The target is a tail fiber assembly protein from Pantoea.

Target sequence: MAKFYSATTGGFYSSEIHGNDMPEDVVSITDDAWQKLCDGQAAGKIITATATGKPRLSDPPALTEQELIVQAEDKKNALRADADYIIQPLQDAEDEDIATESEKALLSQWKVYRVQLSRVDTSAPSDIVWPQMPE

Starting binder sequence: SKKPKLSLEDRFEIRRLLEKLKESEKKKDISQEDFKHAYEIIQIFRKKGLEKEAKELFEIYMEIQIAIGDKLYKLFNEFIKLTEKIKKENQ

Here is the predicted structure of the unmutated complex.
Amino acid sequence: MAKFYSATTGGFYSSEIHGNDMPEDVVSITDDAWQKLCDGQAAGKIITATATGKPRLSDPPALTEQELIVQAEDKKNALRADADYIIQPLQDAEDEDIATESEKALLSQWKVYRVQLSRVDTSAPSDIVWPQMPE
Amino acid sequence: SKKPKLSLEDRFEIRRLLEKLKESEKKKDISQEDFKHAYEIIQIFRKKGLEKEAKELFEIYMEIQIAIGDKLYKLFNEFIKLTEKIKKENQ
Repeated sequence: MAKFYSATTGGFYSSEIHGNDMPEDVVSITDDAWQKLCDGQAAGKIITATATGKPRLSDPPALTEQELIVQAEDKKNALRADADYIIQPLQDAEDEDIATESEKALLSQWKVYRVQLSRVDTSAPSDIVWPQMPE
Repeated sequence: SKKPKLSLEDRFEIRRLLEKLKESEKKKDISQEDFKHAYEIIQIFRKKGLEKEAKELFEIYMEIQIAIGDKLYKLFNEFIKLTEKIKKENQ
């Protein structure tokens, strides 16, 4: 499928799908270029346009301190929810006296992890050392 | 033998992202935030060495960006299903 990039919209297009509904400034791109762009995006780069309208990889803009704090808070909340998800059935098994020894050990490890998470201070996001999730 | 390529943490993150995509597809309310979540899934697979799988998802992701109407929702569902398959095969 022939692929195209528009510097104006920042979007990708296909003549098979869009026909004449592509921006006037599209340039063709090869499958190799697509692979390189995909690899760069997966590594955290962004796609920007060159002066001639071709796509290139660039470093993303730096996040503000407030954006970094929100990002850290979101991560902390997500990790706590994961811990709660694991802990709940293990706790139920222990409460009903049917937990296996391996389940009891996992419960203890996950509870320690959840305590460590609660102590993470997200107000200095560059200084965070995230606790290691139990295996 | 080798550890699975997706850690438990990876599987939780993918599950959370998938749930957001599924809700948007169910509502037929696809936005730029959904594209970000789909791309985050691709980044996880690529970082974990699942290059072929990440490439397959990225090709769907690019089609999603240019699709309209029912095609958009169909492609989003394909992305979700392929992600679930890759996650299952690598945990």

All structures and binding changes described here are a computational model's predictions, not measurements.

The first design made the substitution E9K in the binder's first helix, where the glutamate rested against the target's M133. Predicted binding was unchanged. The lysine found no lasting partner, suggesting that this contact mattered little. The starting binder remained the template, the best design so far and the base for the next substitution.

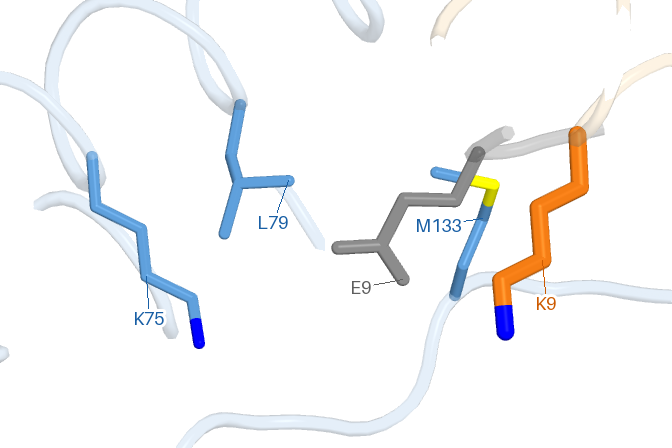
E9K near the target's K75, L79 and M133, with the old side chain gray, the new one orange and target residues blue. In every panel, a dashed line is a polar contact in that particular model; the discussion ignores those that don't recur across predictions.

F12L changed a residue in the same helix that sat against the target's D82, Y85, I86 and M133. The result was a predicted gain, and L12 entered the template. Leucine kept the same partners, while the binder's I66 picked up target K3 and W34. A smaller hydrophobic side chain may have let the binder settle more comfortably.

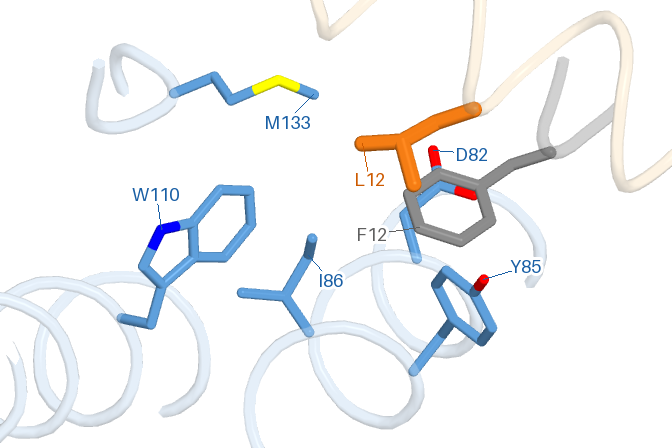
F12L among the target's D82, Y85, I86, W110 and M133.

Next came L8N, Q43F and I66P together. L8 had touched the target's W110, Q43 in helix 2 its A42, and I66 in helix 3 its K3, F12, Y13, I17 and W34. The combination was predicted to be neutral and was not kept. The binder shifted, bringing N8 to target E135, F43 to D39, A42 and A43, and P66 to S14 and I17. New packing may have offset what was lost.

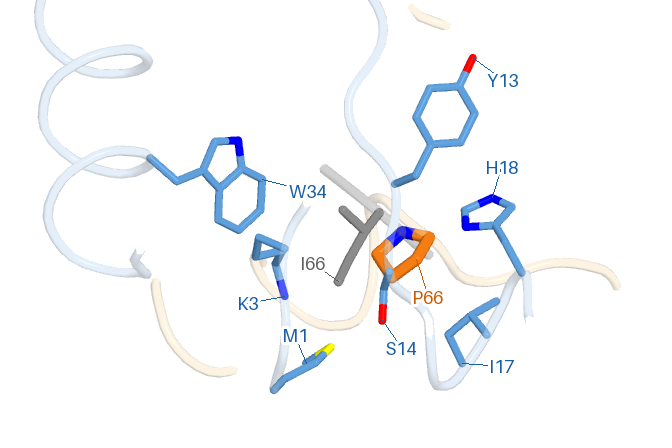
I66P with the target's K3, Y13, S14, I17, H18 and W34.

R15K replaced a helix 1 arginine lying against the target's Y85. Predicted binding was reduced. Lysine still reached Y85, although the binder's I66 lost target K3. Arginine's flat guanidinium group probably suits an aromatic neighbor better than lysine's small amine does.

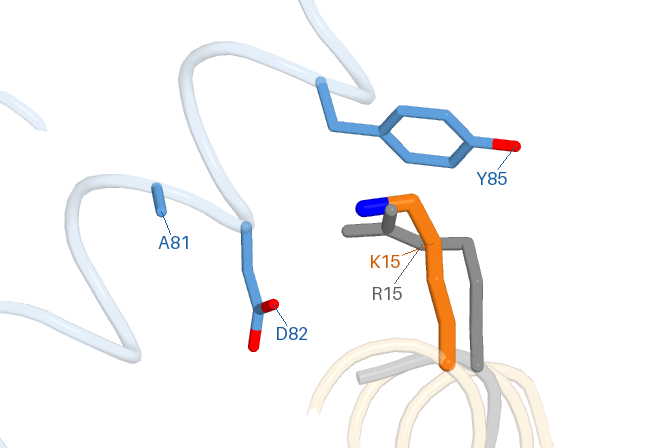
R15K beside the target's A81, D82 and Y85.

In the loop after helix 3, I68M altered a residue touching the target's I17. The calculation neither favored nor disfavored it, so isoleucine stayed. Methionine leaned on target H18 instead, apparently an even exchange.

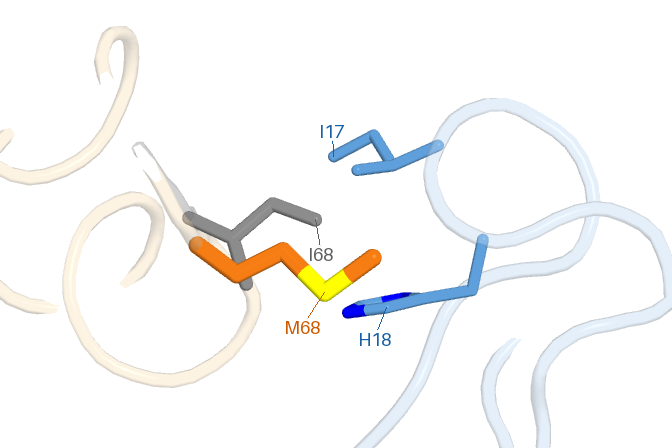
I68M next to the target's I17 and H18.

Q43R was then tried at the helix 2 position facing the target's A42. Predicted binding improved, and R43 joined the template. Arginine packed against the same alanine, so the contacts alone did not explain the gain.

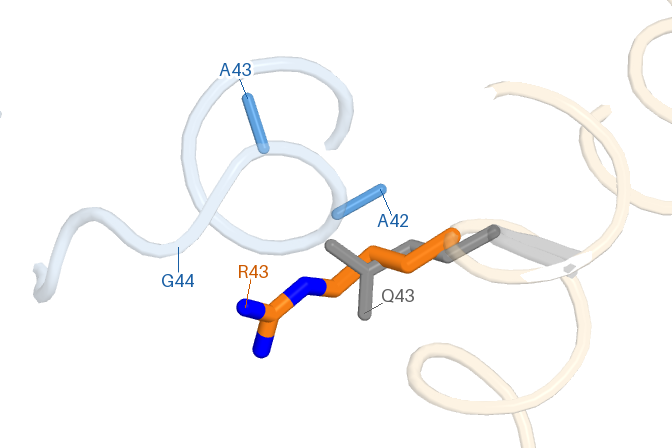
Q43R alongside the target's A42, A43 and G44.

L8F put an aromatic ring in place of a leucine that now touched the target's W110, M133 and E135. The calculation disfavored it. Phenylalanine kept W110 and reached I86 but left the other partners, perhaps because a rigid ring fitted this spot less well.

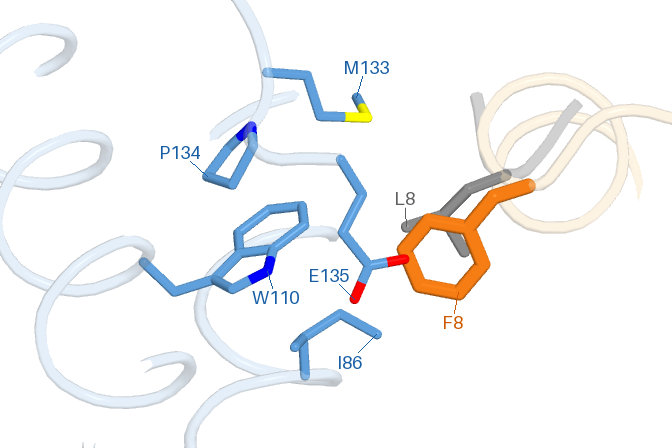
L8F with the target's I86, W110, M133, P134 and E135.

L8K gave the same leucine's place, beside target W110, M133 and E135, to a charged residue. This brought a predicted loss. Lysine left W110 and M133 and hydrogen-bonded to the backbone of E135. In this template, the polar contact seemingly did not repay the lost hydrophobic packing.

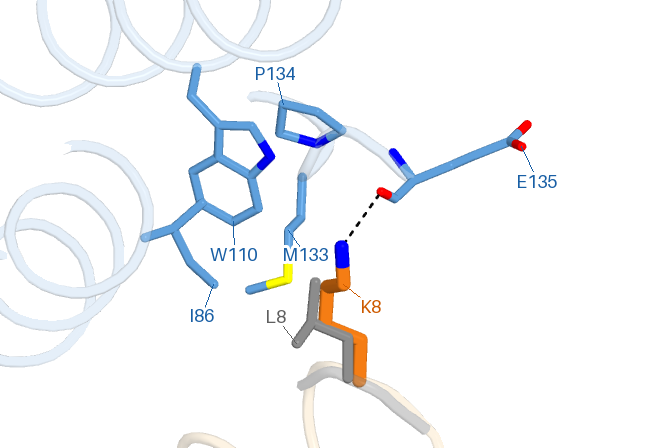
L8K near the target's W110, M133, P134 and E135.

The next design combined L8F, E9Y, R15K and Q65R. L8 had lain against the target's W110, M133 and E135, E9 against M133, and Q65 against F12, while R15 touched Y85 and now formed a salt bridge with D82. The predicted loss was large, and the model could not place the binder reliably. L8F and R15K had each been disfavored alone and may have compounded one another, though the other substitutions could also have contributed.

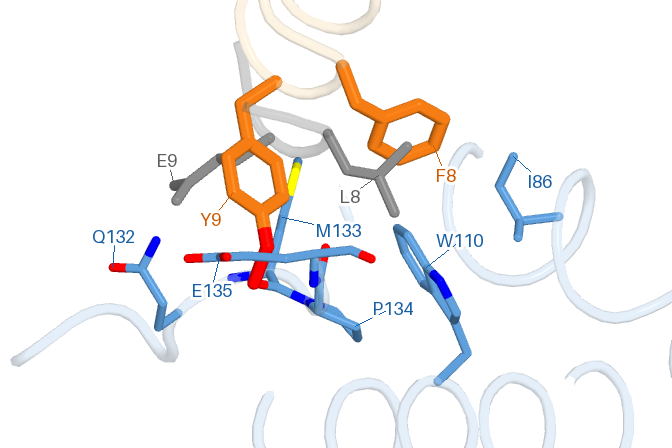
L8F and E9Y by the target's I86, W110, M133 and E135.

E9W, Y61P, M62F and I66F were also tested as a set. E9 had contacted the target's M133, Y61 had grazed C38 and Q41, M62 had met W34, Q35 and C38, and I66 had packed against F12, Y13, I17 and W34. Predicted binding fell sharply, with no dependable arrangement of the complex. Proline may have disrupted helix 3, or the new rings may have crowded the interface.

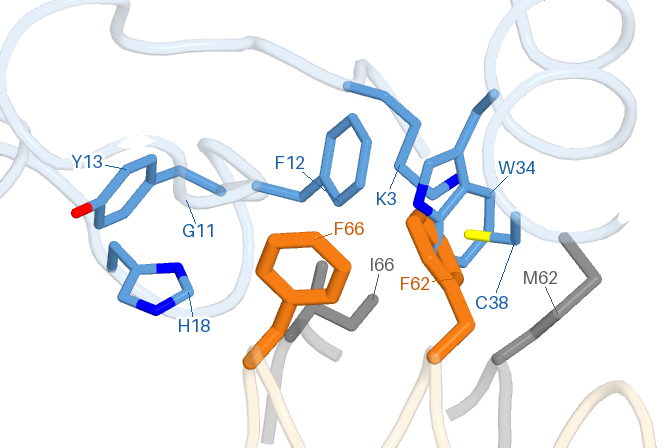
I66F and M62F, laid onto the template's pose, with the target's F12, Y13, H18, W34 and C38.

R43N shortened the binder side chain resting on target A42. It was predicted to be deleterious. Asparagine only brushed that alanine, suggesting that it lacked the reach this position needed.

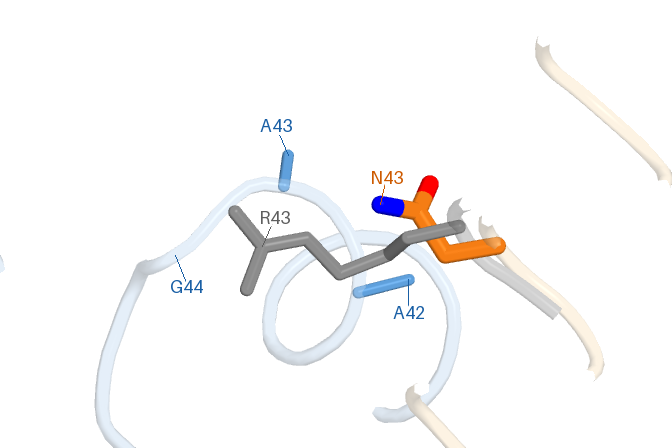
R43N opposite the target's A42, A43 and G44.

F58Y added a hydroxyl to a helix 3 ring that packed against the target's C38 and D39. Predicted binding was reduced. Tyrosine hydrogen-bonded to D39 but left C38, and the binder's R46 lost a salt bridge to that same aspartate. Binder Y39 and R43 also lost packing against target Q41 and A42, respectively, so the new bond probably cost more than it supplied.

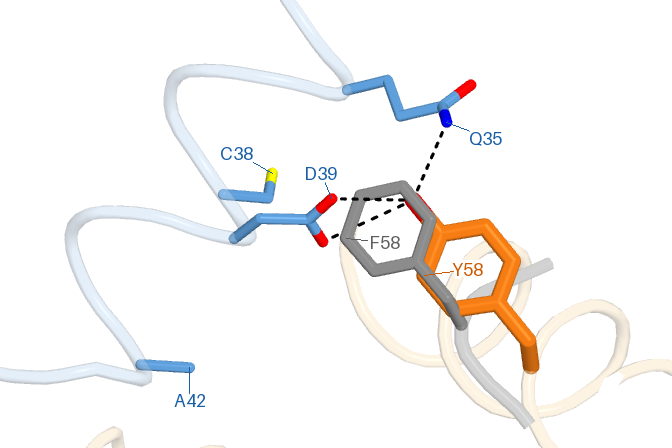
F58Y with the target's Q35, C38, D39 and A42.

L12V trimmed the leucine seated among the target's D82, Y85, I86 and M133. The calculation strongly disfavored it and gave no trustworthy binding position. Valine may be too short to fill the site, and its branching near the backbone suits a helix less well.

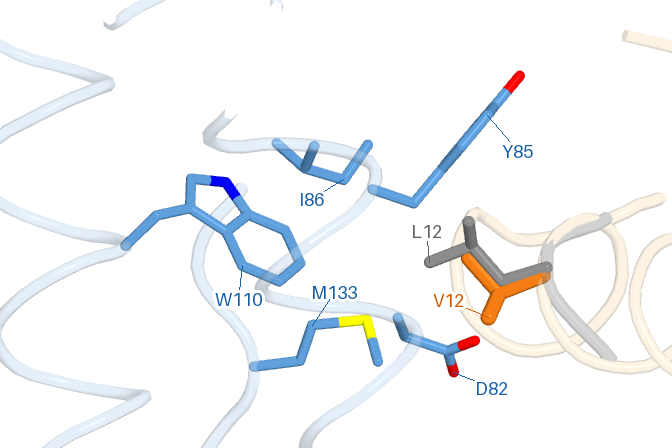
L12V, overlaid on the template's pose, among the target's D82, Y85, I86 and M133.

Y61F, M62K and Q65T all fell in helix 3. Y61 had only skimmed the target's C38 and Q41, M62 had packed against W34, Q35 and C38, and Q65 against F12. Together they gave a predicted gain and were carried forward. F61 had no consistent partner, but K62 kept methionine's packing and added a hydrogen bond to Q35, and T65 hydrogen-bonded to W34. Adding polar bonds while preserving that packing plausibly helped, though no substitution was tested alone.

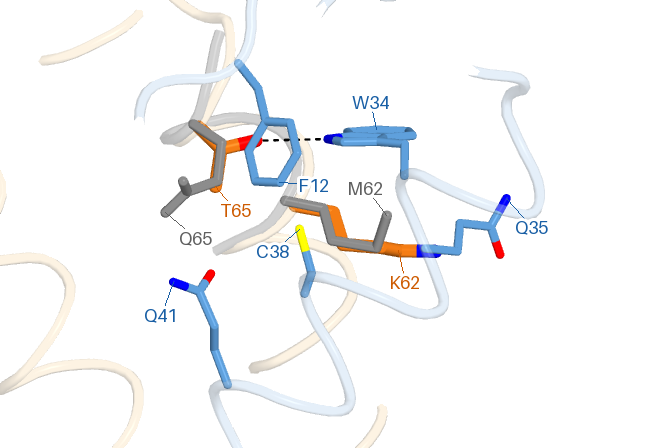
M62K and Q65T near the target's F12, W34, Q35, C38 and Q41.

L12Y, R43Q and I68S touched separate parts of the interface. L12 had occupied the target's D82, Y85, I86 and M133 site, R43 now hydrogen-bonded to the backbone of A42, and I68 lay against I17 and H18. A large predicted loss followed, leaving the binder's placement uncertain. Tyrosine's bulk, the removal of arginine and serine's small polar side chain were all possible causes.

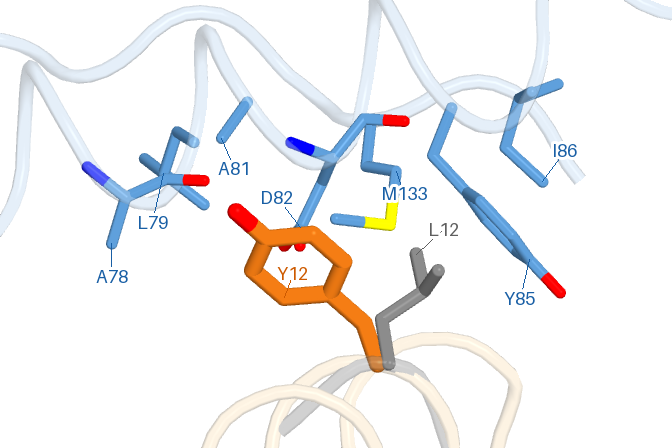
L12Y, superimposed on the template's pose, with the target's D82, Y85, I86 and M133.

R43Q was then made alone, replacing the arginine bonded to the backbone of target A42. It was predicted to be strongly deleterious. Glutamine made only glancing contact with target A42, A43 and G44, and the salt bridge between binder R46 and target D39 disappeared. Arginine's reach and backbone bond appeared to steady this region, and their loss could have been enough to explain the previous result.

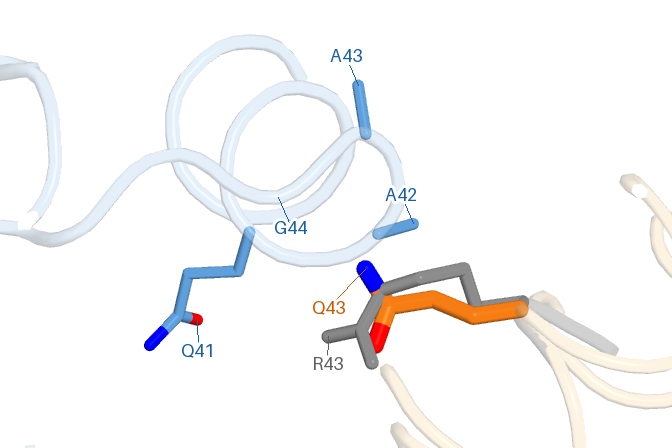
R43Q beside the target's Q41, A42, A43 and G44.

L8K was retried on the current template, where the leucine touched only target W110. Predicted binding was unchanged, and L8 stayed. Lysine again bonded to the backbone of E135. Leucine had less packing to give up here than before, which may explain the different outcome.

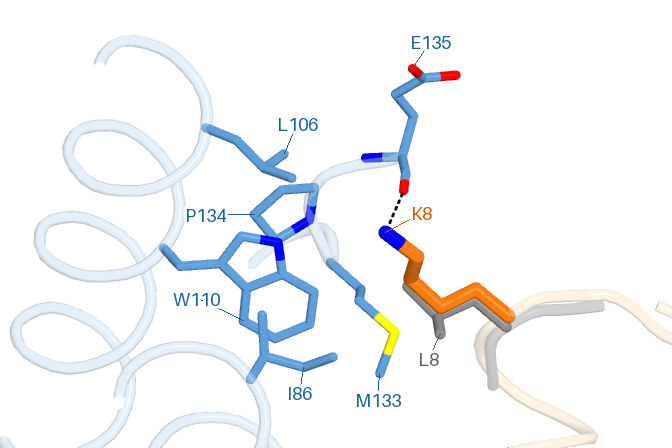
L8K with the target's I86, W110, M133 and E135.

S24A, Y39L, F58T and F76A came as one design. The binder's Y39 had packed against target Q41 and A42 and hydrogen-bonded to Q41, F58 had met C38 and D39, and neither S24 nor F76 had a regular target partner. The predicted gain was large, and the design became the template.

L39 kept tyrosine's packing partners, T58 moved onto target A42, and both new alanines stayed out of the interface. The binder's I42, R43 and R46 gained packing against target A42, G44 and A43, respectively, although R46 lost its salt bridge to D39. Removing the rings at 39 and 58 may have let helix 2 approach more closely, but the credit belongs to the whole set.

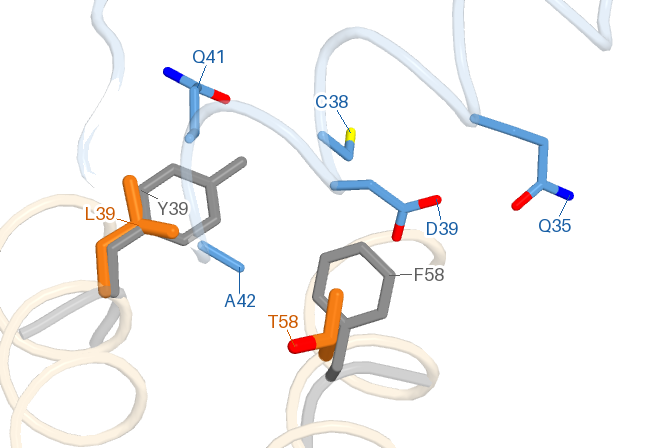
Y39L and F58T facing the target's C38, D39, Q41 and A42.

R46M replaced the helix 2 arginine now resting on target A43. It was predicted to be neutral and was not adopted. Methionine touched target A42, and binder R43 gained a hydrogen bond to the backbone of target K45. With the salt bridge already gone, the charge at 46 seemed dispensable.

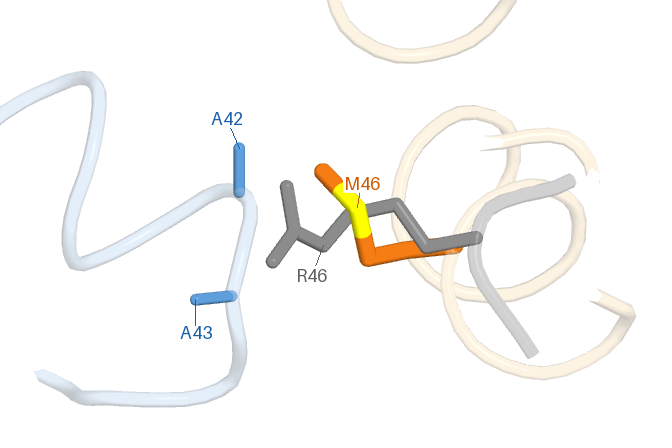
R46M next to the target's A42 and A43.

The best design overall carried F12L, S24A, Y39L, Q43R, F58T, Y61F, M62K, Q65T and F76A. Its predicted binding was far better than the starting binder's, and its interface was modelled with confidence.

Final binder sequence: SKKPKLSLEDRLEIRRLLEKLKEAEKKKDISQEDFKHALEIIRIFRKKGLEKEAKELTEIFKEITIAIGDKLYKLANEFIKLTEKIKKENQ

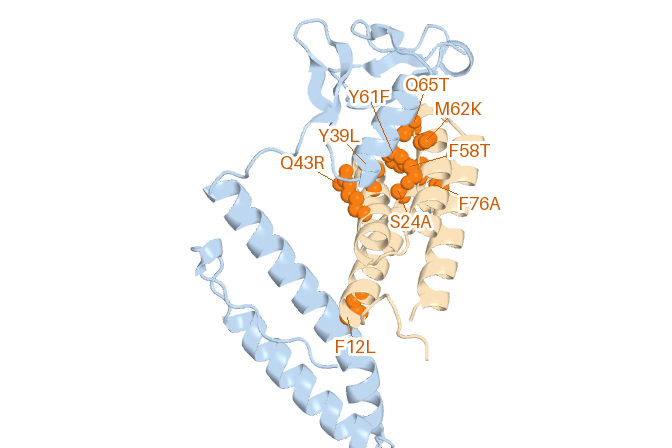
The final complex, with the target pale blue, the binder pale orange and side chains that differ from the start as orange spheres.

On helix 1, the predictions favor leucine at binder position 12, against the target's D82, Y85, I86 and M133, over both phenylalanine and valine. They prefer arginine to lysine at 15, beside target Y85, while binder R16 pairs with D82 in the final model. Leucine at 8, against target W110, was never bettered, and position 9 tolerated a charge reversal.

Around the target's Q41 to G44, the predictions favor arginine at binder position 43, where it can reach the backbone, along with the combination that included the smaller L39 and T58. On helix 3, they favor the set containing K62 and T65, which pair packing with hydrogen bonds to target Q35 and W34. Hydrophobic I66 and I68 cover the patch around target F12, Y13, I17 and H18.

The calculations argue against asparagine or glutamine at 43, valine at 12, phenylalanine at 8 and tyrosine at 58. They also caution against gaining a hydrogen bond at the expense of good packing nearby.